Designing a minibinder against a bacterial PepSY domain-containing protein

Our target is a bacterial PepSY domain-containing protein.

Target sequence: MPLRPALLATLLAIAVNGALADSALAISKEDALGIALENARVPRADARNIRIQANEEGGEPVWSVEFDTHYGDYDFSVSRGNGRILDADYEVDDEWVQRKPSRLVTSSTVREIVQGRVPGARASDIRVVREDERYEGHLFHHDIKYEFEVDARTGIITDWNADLRR

Starting binder: MSEEELERAKAKLRAAAEEAAEKNDPEEFMGKLAYLGVEAGFSLFIMNEAYSRLEAELGDRLPETPEEMLAAADRLIEIVEEVYREASR

Modelled complex:
């Protein structure tokens, strides 16, 4: 049964490009872990129970990166093609941010914190509302909706959600 | 964290504190310190404890000038290293 020349050439090109592209351009499991840790501001030494599995978000191949720490639980979907975070969900346990009274950060500082997690976002697009000792809010950037909670005393993000929308 | 990574993180925190102190807003400056430490690469464990110790040392007094703000940041960095080494034992 003869293979079509175009199909055979495609398979060879994919295999060769895949080996070089995957080494140079594609995101490995270790790369995806590093991207998630950096975005969450979690030192590698704090991460426990790491699981990284192939998955999809909106039809795009991702690494599903899960881990916990002594203070939170973390879930990320990182594009295997370019390292973009297409989905995220993490929480920090309240006992790690609300143990003592402290001075409150401003809403301007909260916008800076959130902006640092969403490259290219404008502060003017970040909606922030204060609710007692926390700030809550959201932004849309490109086709992702981000929702967050920030401890008002420390400026630590205690809840983060990123969800690819189209 | 290696000793080299520790020194780099301390320098990053110090530089961020210098930038924040230029705004000359003591309450906003103090409110930012824990978050600046996390941004510099220190664990949430370490920053939460270190900031709490700094607050206890300062009591109700805020630094009033950029020089005093930087002195508070330098003290925080000392405490951060102490806490880091305690947690590493």
């Amino acid at each position: 049964m003869p293979l079509r020349p175009a199909l055979l050439a495609t398979l060879l090109a994919i295999a060769v490009n895949g080996a070089l592209a995957d080494s140079a351009l594609a995101i490995s499991k270790e790369d995806a872990l590093g991207i998630a840790l950096e975005n969450a501001r979690v030192p590698r030494a704090d991460a426990r129970n790491i699981r990284i599995q192939a998955n999809e978000e909106g039809g795009e191949p991702v690494w599903s990166v899960e881990f916990d720490t002594h203070y939170g639980d973390y879930d990320f979907s990182v594009s295997r093609g370019n390292g973009r975070i297409l989905d995220a969900d993490y929480e920090v346990d309240d006992e790690w941010v609300q143990r003592k009274p402290s001075r409150l950060v401003t809403s301007s500082t909260v916008r800076e914190i959130v902006q640092g997690r969403v490259p290219g976002a404008r502060a003017s697009d970040i909606r922030v509302v204060r609710e007692d000792e926390r700030y809550e809010g959201h932004l849309f950037h490109h086709d992702i909706k981000y929702e967050f909670e920030v401890d008002a005393r420390t400026g630590i993000i205690t809840d983060w959600n990123a969800d690819l929308r189209r | 964290m290696s000793e080299e990574e520790l020194e780099r993180a301390k320098a990053k925190l110090r530089a961020a504190a210098e930038e924040a102190a230029e705004k000359n807003d003591p309450e906003e400056f103090m409110g930012k310190l824990a978050y600046l430490g996390v941004e510099a690469g220190f664990s949430l464990f370490i920053m939460n404890e270190a900031y709490s110790r700094l607050e206890a040392e300062l009591g109700d007094r805020l630094p009033e000038t950029p020089e005093e703000m930087l002195a508070a940041a330098d003290r925080l960095i000392e405490i951060v290293e102490e806490v880091y080494r305690e947690a590493s034992r």

Every structure and binding outcome here is a computer prediction, not a measurement.

1. Judged against the starting design, E55K confers diminished predicted binding. Glu55, on the binder's third helix, only grazes target Pro101, and with lysine the complex cannot be placed reliably. The target has lysine and arginine nearby, so a positive charge may be unwelcome. We drop the swap.

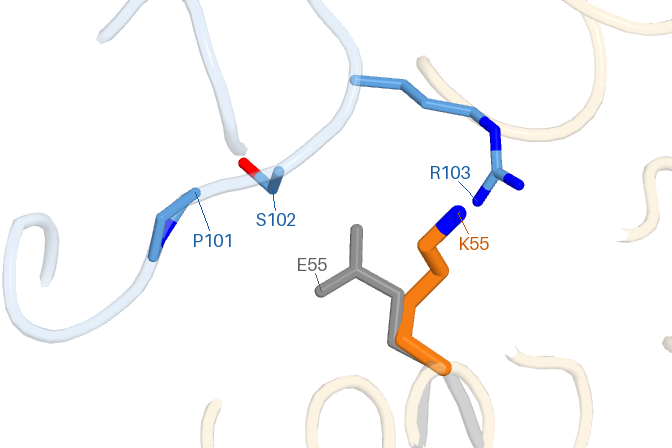
E55K is laid onto the earlier pose near target Pro101, Ser102 and Arg103, with the old side chain gray, the new one orange and target residues blue. Each close-up shows one of several predicted models, with close polar atoms joined by dashes; the text goes by what most predictions agree on, which may be fewer bonds.

2. When G31A is introduced into the starting design, predicted binding holds about steady. Gly31, on the second helix, skims target Val105, Arg153 and Thr154. Alanine's methyl rests against target Arg103 and Leu104, and binder Glu28 gains hydrogen bonds to target Thr106. Those contacts bring no clear benefit, so glycine stays.

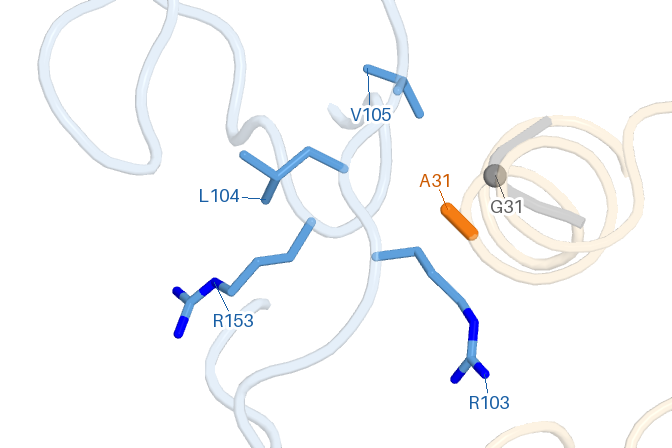
G31A is shown with target Arg103, Leu104, Val105 and Arg153.

3. Honestly, the K23R/N48Q candidate looks like a wash in the prediction. On the first helix, Lys23 brushes target Glu112, while arginine finds no lasting partner. On the third, Gln48 keeps asparagine's hydrogen bond to the backbone of target Trp96 and also reaches Gln98 and Ile156. We keep neither swap.

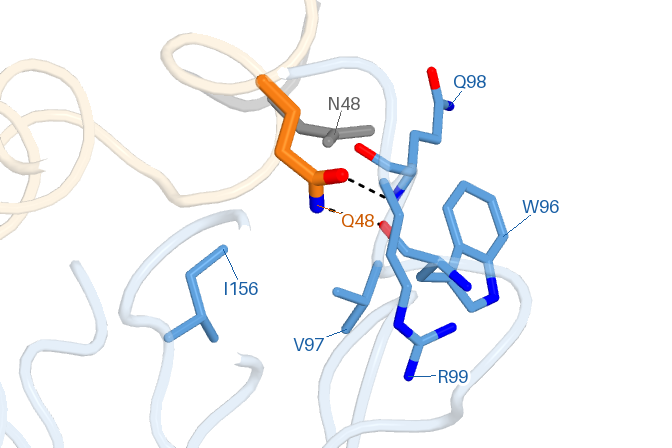
N48Q is shown with target Trp96, Val97, Gln98, Arg99 and Ile156.

4. The sequence containing Y35F is predicted to bind more loosely than the starting design. Tyr35, on the second helix, lies against target Ile113 and Gly155. Removing just its hydroxyl leaves no dependable model of the complex, which those contacts don't explain. We set it aside.

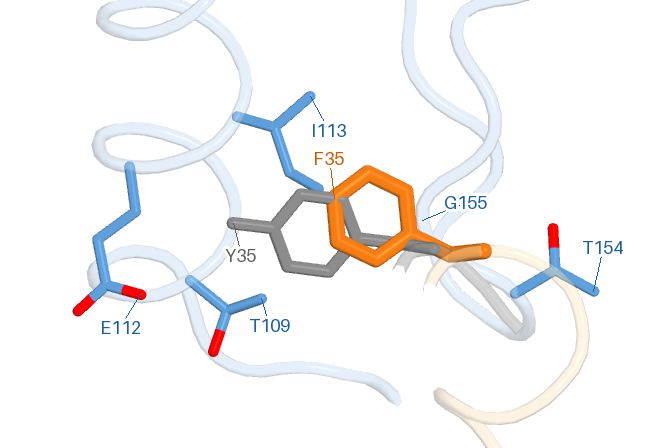
Y35F is shown with target Thr109, Glu112, Ile113, Thr154 and Gly155.

5. Y35M strengthens predicted binding over the starting design. Methionine keeps the contacts with target Ile113 and Gly155 and adds Ile156, while binder Glu28 gains a hydrogen bond to the backbone of target Thr106. A flexible, nonpolar chain probably fits this patch better than either rigid ring. This becomes the best design so far.

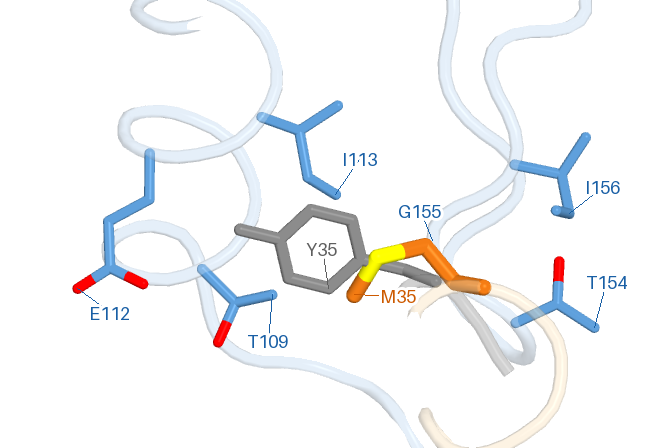
Y35M is shown with target Thr109, Glu112, Ile113, Thr154, Gly155 and Ile156.

6. The E28Y candidate's predicted affinity falls sharply from the best design so far. Glu28, on the second helix, hydrogen-bonds to target Thr106 and Thr109, whereas tyrosine makes no stable contact. The binder shifts, and its Met35 loses target Gly155 and Ile156. The carboxylate seems to act as an anchor, and we retain it.

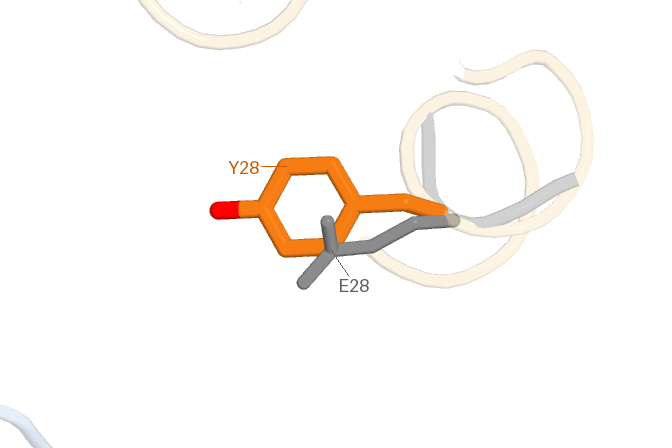
E28Y is shown with the old binder laid onto the new pose and no target residue near enough to draw.

7. Judged against the best design so far, M35Y/E39N confers diminished predicted binding. Tyr35 gives up target Ile156. On the same helix, Glu39 forms salt bridges with target Arg41 and Arg117, while neutral asparagine manages only hydrogen bonding to Arg41. Either loss could matter, and we discard the pair.

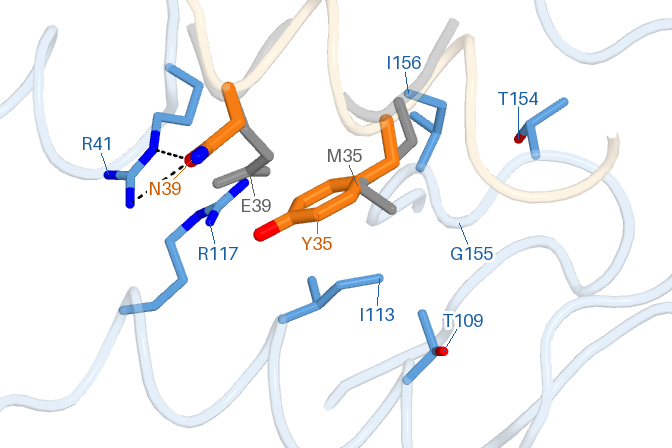
M35Y/E39N is shown with target Arg41, Thr109, Ile113, Arg117, Thr154, Gly155 and Ile156.

8. When E39L/E55Q is introduced into the best design so far, predicted binding declines steeply. The model no longer settles on a placement. Leucine cannot replace Glu39's salt bridges, and glutamine neutralizes Glu55, which skims target Lys100. Losing acids beside a basic surface is a plausible cause, though we cannot divide the blame. Both glutamates stay.

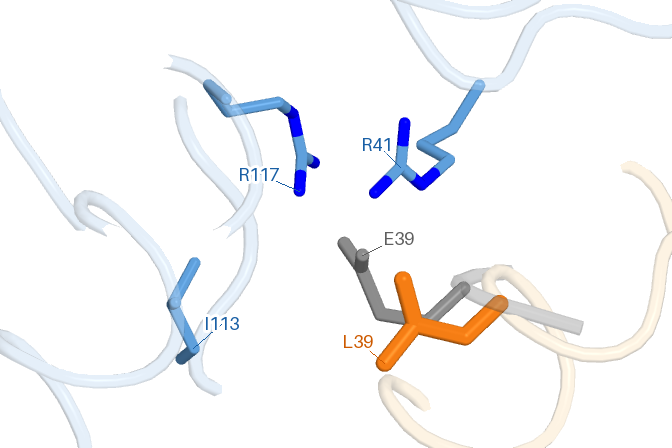
E39L is shown with target Arg41, Ile113 and Arg117.

9. The E55P candidate looks like a predicted step backward from the best design so far. The slight contact with target Lys100 disappears, and binder Val38 and Leu44 lose target Ile156. Proline can distort a helix, but since lysine also fared poorly here, the missing negative charge may be the common thread. We drop it.

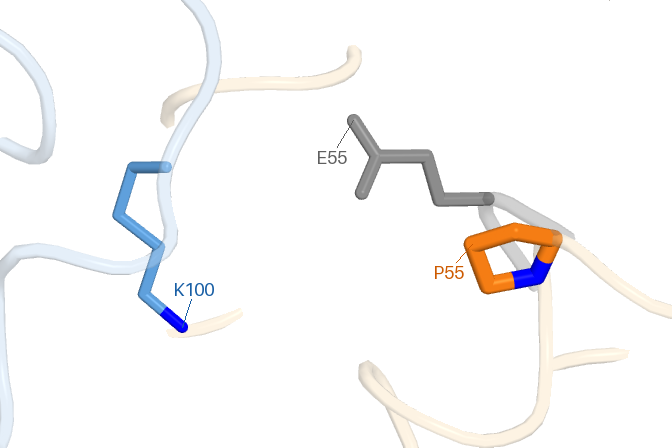
E55P is shown with target Lys100.

10. The sequence containing V38L/Y51I is predicted to bind about as tightly as the best design so far. On the second helix, Leu38 meets target Ile156 as valine does. On the third, neither residue at position 51 holds a contact. Binder Asp25 and Lys32 gain target Arg103 and Val105, respectively, but binder Met35 and Leu44 lose Ile156. We carry neither swap forward.

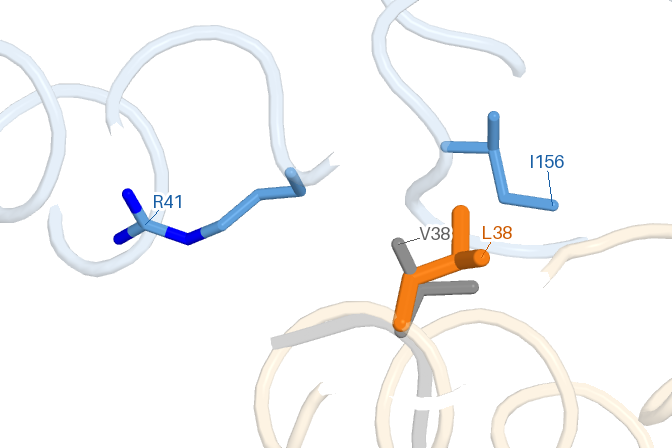
V38L is shown with target Arg41 and Ile156.

11. V38Y greatly weakens predicted binding relative to the best design so far. Valine nestles against target Ile156, but with tyrosine the binder's placement becomes uncertain. Since leucine appears tolerated, we can infer room for an aliphatic side chain but not a bulky ring. Valine stays.

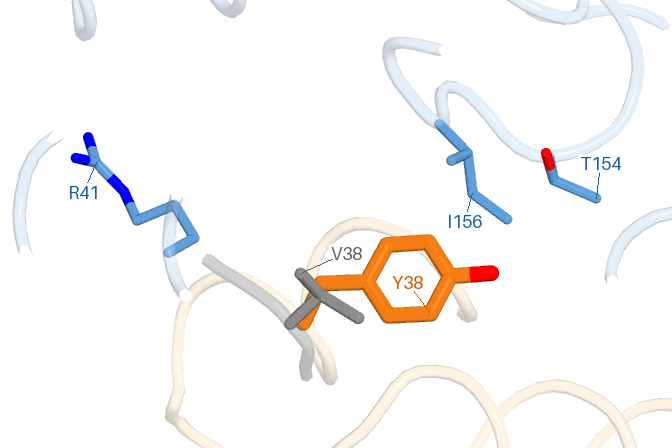
V38Y is shown with target Arg41, Thr154 and Ile156.

12. The E27D candidate's predicted affinity rises above the best design so far. Glu27, on the second helix, hardly reaches target Arg103, while aspartate sits against it and forms a salt bridge. The shorter chain apparently positions the charge better. Binder Glu28 also settles against target Val105 and Thr106, although binder Val38 loses target Ile156. We carry this swap forward.

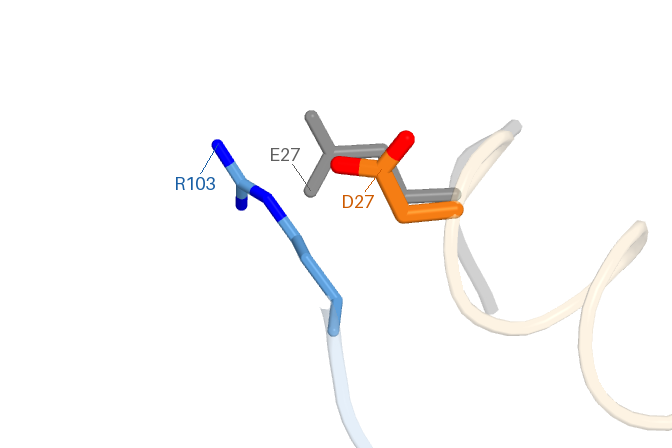
E27D is shown with target Arg103.

13. Judged against the best design so far, K32Y confers greatly diminished predicted binding. Lys32, on the second helix, lightly touches target Val105, Thr109 and Thr154, and tyrosine grazes only Thr154. Meanwhile, binder Glu28 loses hydrogen bonds to target Thr106 and Thr109. The ring may be disturbing that neighboring anchor, so lysine stays.

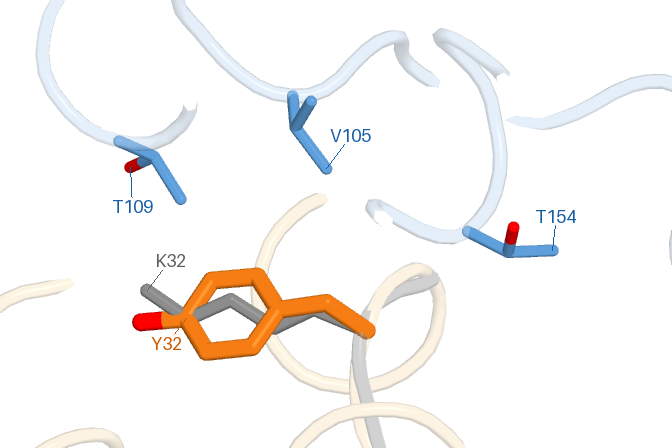
K32Y is shown with target Val105, Thr109 and Thr154.

14. When S43N/F45V is introduced into the best design so far, predicted binding drops a long way. In the binder's loop, Asn43 keeps serine's hydrogen bond to target Asp46 and adds contact with Pro43 and Tyr71. On the third helix, Val45 retains target Tyr71 and Trp96 but loses phenylalanine's reach to His70. The binder moves, loosening its Glu28 from target Val105 and Thr106. Either swap could be responsible, and we keep neither.

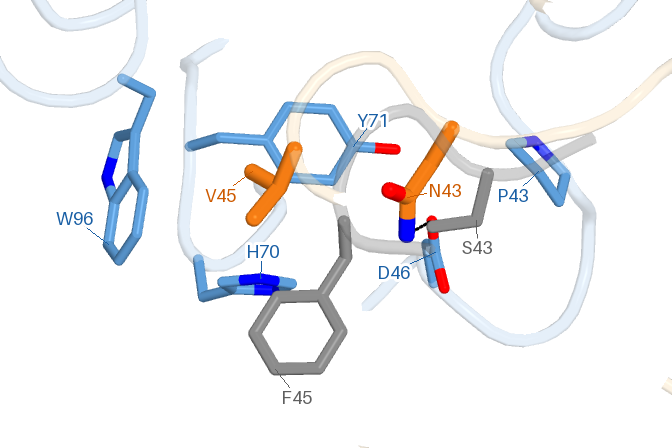
S43N/F45V is shown with target Pro43, Asp46, His70, Tyr71 and Trp96.

15. In the prediction, E22Q/F45M looks like an improvement on the best design so far. Position 22, on the first helix, has no lasting target contact either way. Met45 meets target His70, Tyr71 and Trp96, just as phenylalanine does, while binder Asn48 stops leaning on Trp96. These contacts don't explain the gain, and neither swap is tested alone. We carry both forward.

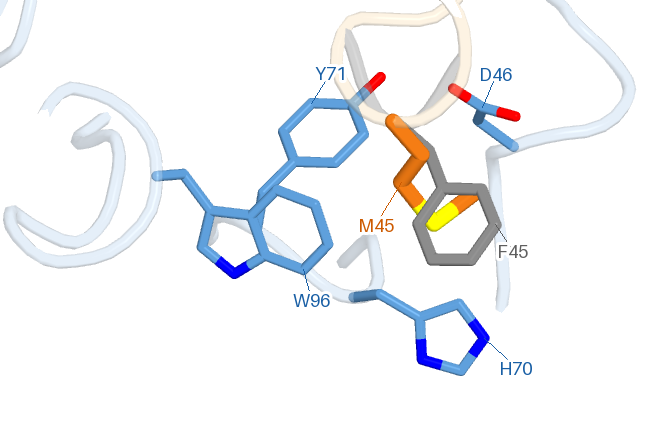
F45M is shown with target Asp46, His70, Tyr71 and Trp96.

16. The sequence containing G31A is predicted to bind more tightly than the best design so far. Alanine replaces glycine's glancing contacts by resting against target Arg103, and binder Glu55 gains a salt bridge to that arginine. This swap made little difference in the starting design, so its value seems to depend on the intervening changes, perhaps Asp27 beside the same arginine. We keep it.

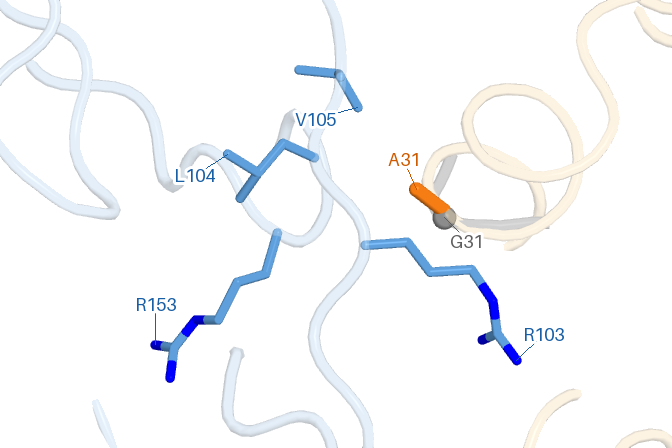
G31A is shown with target Arg103, Leu104, Val105 and Arg153.

17. M35Y weakens predicted binding compared with the best design so far. Tyrosine still touches target Ile113 and Gly155 but misses Ile156, and binder Lys32 loses a hydrogen bond to target Thr109. Tested alone, this reversal supports the idea that methionine fits the patch better. Met35 stays.

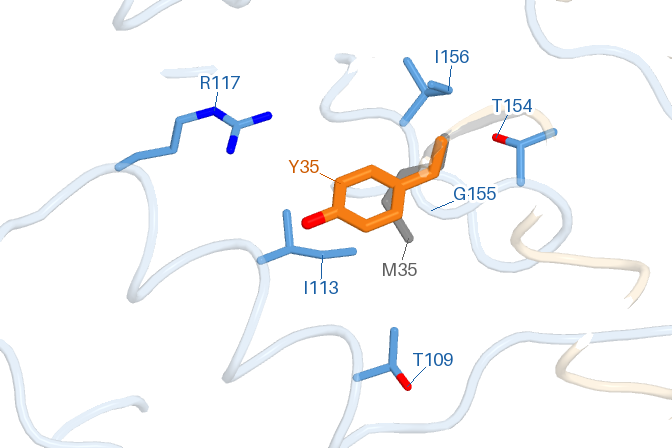
M35Y is shown with target Thr109, Ile113, Arg117, Thr154, Gly155 and Ile156.

18. The E28L candidate's predicted affinity decreases from the best design so far. Leucine preserves contact with target Val105 and Thr106 but cannot hydrogen-bond to Thr106 or Thr109. Binder Lys32 and Glu55 also lose their bonds to target Thr109 and Arg103, respectively. As with tyrosine, the lost carboxylate is the likely cause, so we keep glutamate.

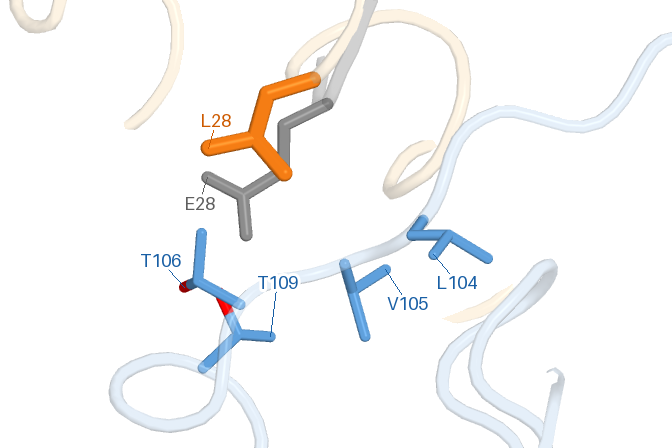
E28L is shown with target Leu104, Val105, Thr106 and Thr109.

The best design overall is candidate 16, carrying E22Q/E27D/G31A/Y35M/F45M. Its interface is modelled with confidence, and its predicted binding is far better than the starting design's.

Final binder: MSEEELERAKAKLRAAAEEAAQKNDPDEFMAKLAMLGVEAGFSLMIMNEAYSRLEAELGDRLPETPEEMLAAADRLIEIVEEVYREASR

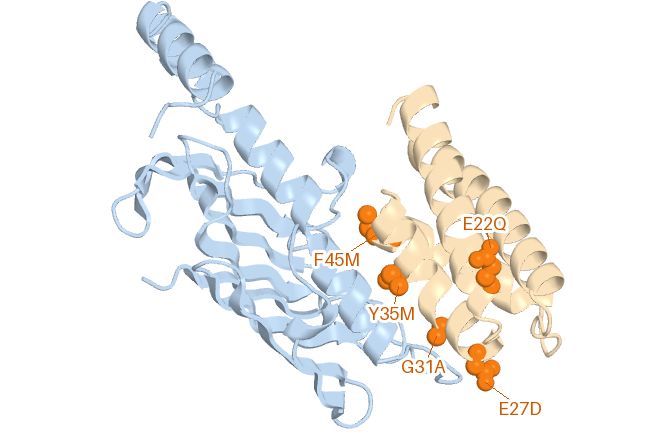
The whole final complex shows the target in pale blue, the binder in pale orange and side chains that differ from the start as orange spheres.

So what does this target want? The predictions favor a binder whose second and third helices set acidic side chains around a nonpolar center. Binder Glu28 hydrogen-bonds to target Thr106 and Thr109, with Lys32 alongside. Binder Asp27, Ala31 and Glu55 gather around target Arg103, though alanine helps only in the later design. Binder Glu39 pairs with target Arg41 and Arg117, but its importance is less certain because it is never changed alone.

In the center, the predictions favor flexible methionine at binder position 35, spanning target Ile113, Gly155 and Ile156, and a modest aliphatic side chain at 38. Binder Leu44 and Met45 cover the surface around target Tyr71, flanked by hydrogen bonds from binder Ser43 to target Asp46 and from binder Asn48 to the backbone of target Trp96. A long nonpolar side chain at 45 seems suitable, although that evidence comes from paired swaps.

The predictions argue against aromatic rings at binder positions 28, 32, 35 and 38, and against giving up the acids at 28, 55 and probably 39. They also suggest that extra contacts alone do not always improve predicted binding, and that a neutral swap can be worth revisiting once its surroundings change.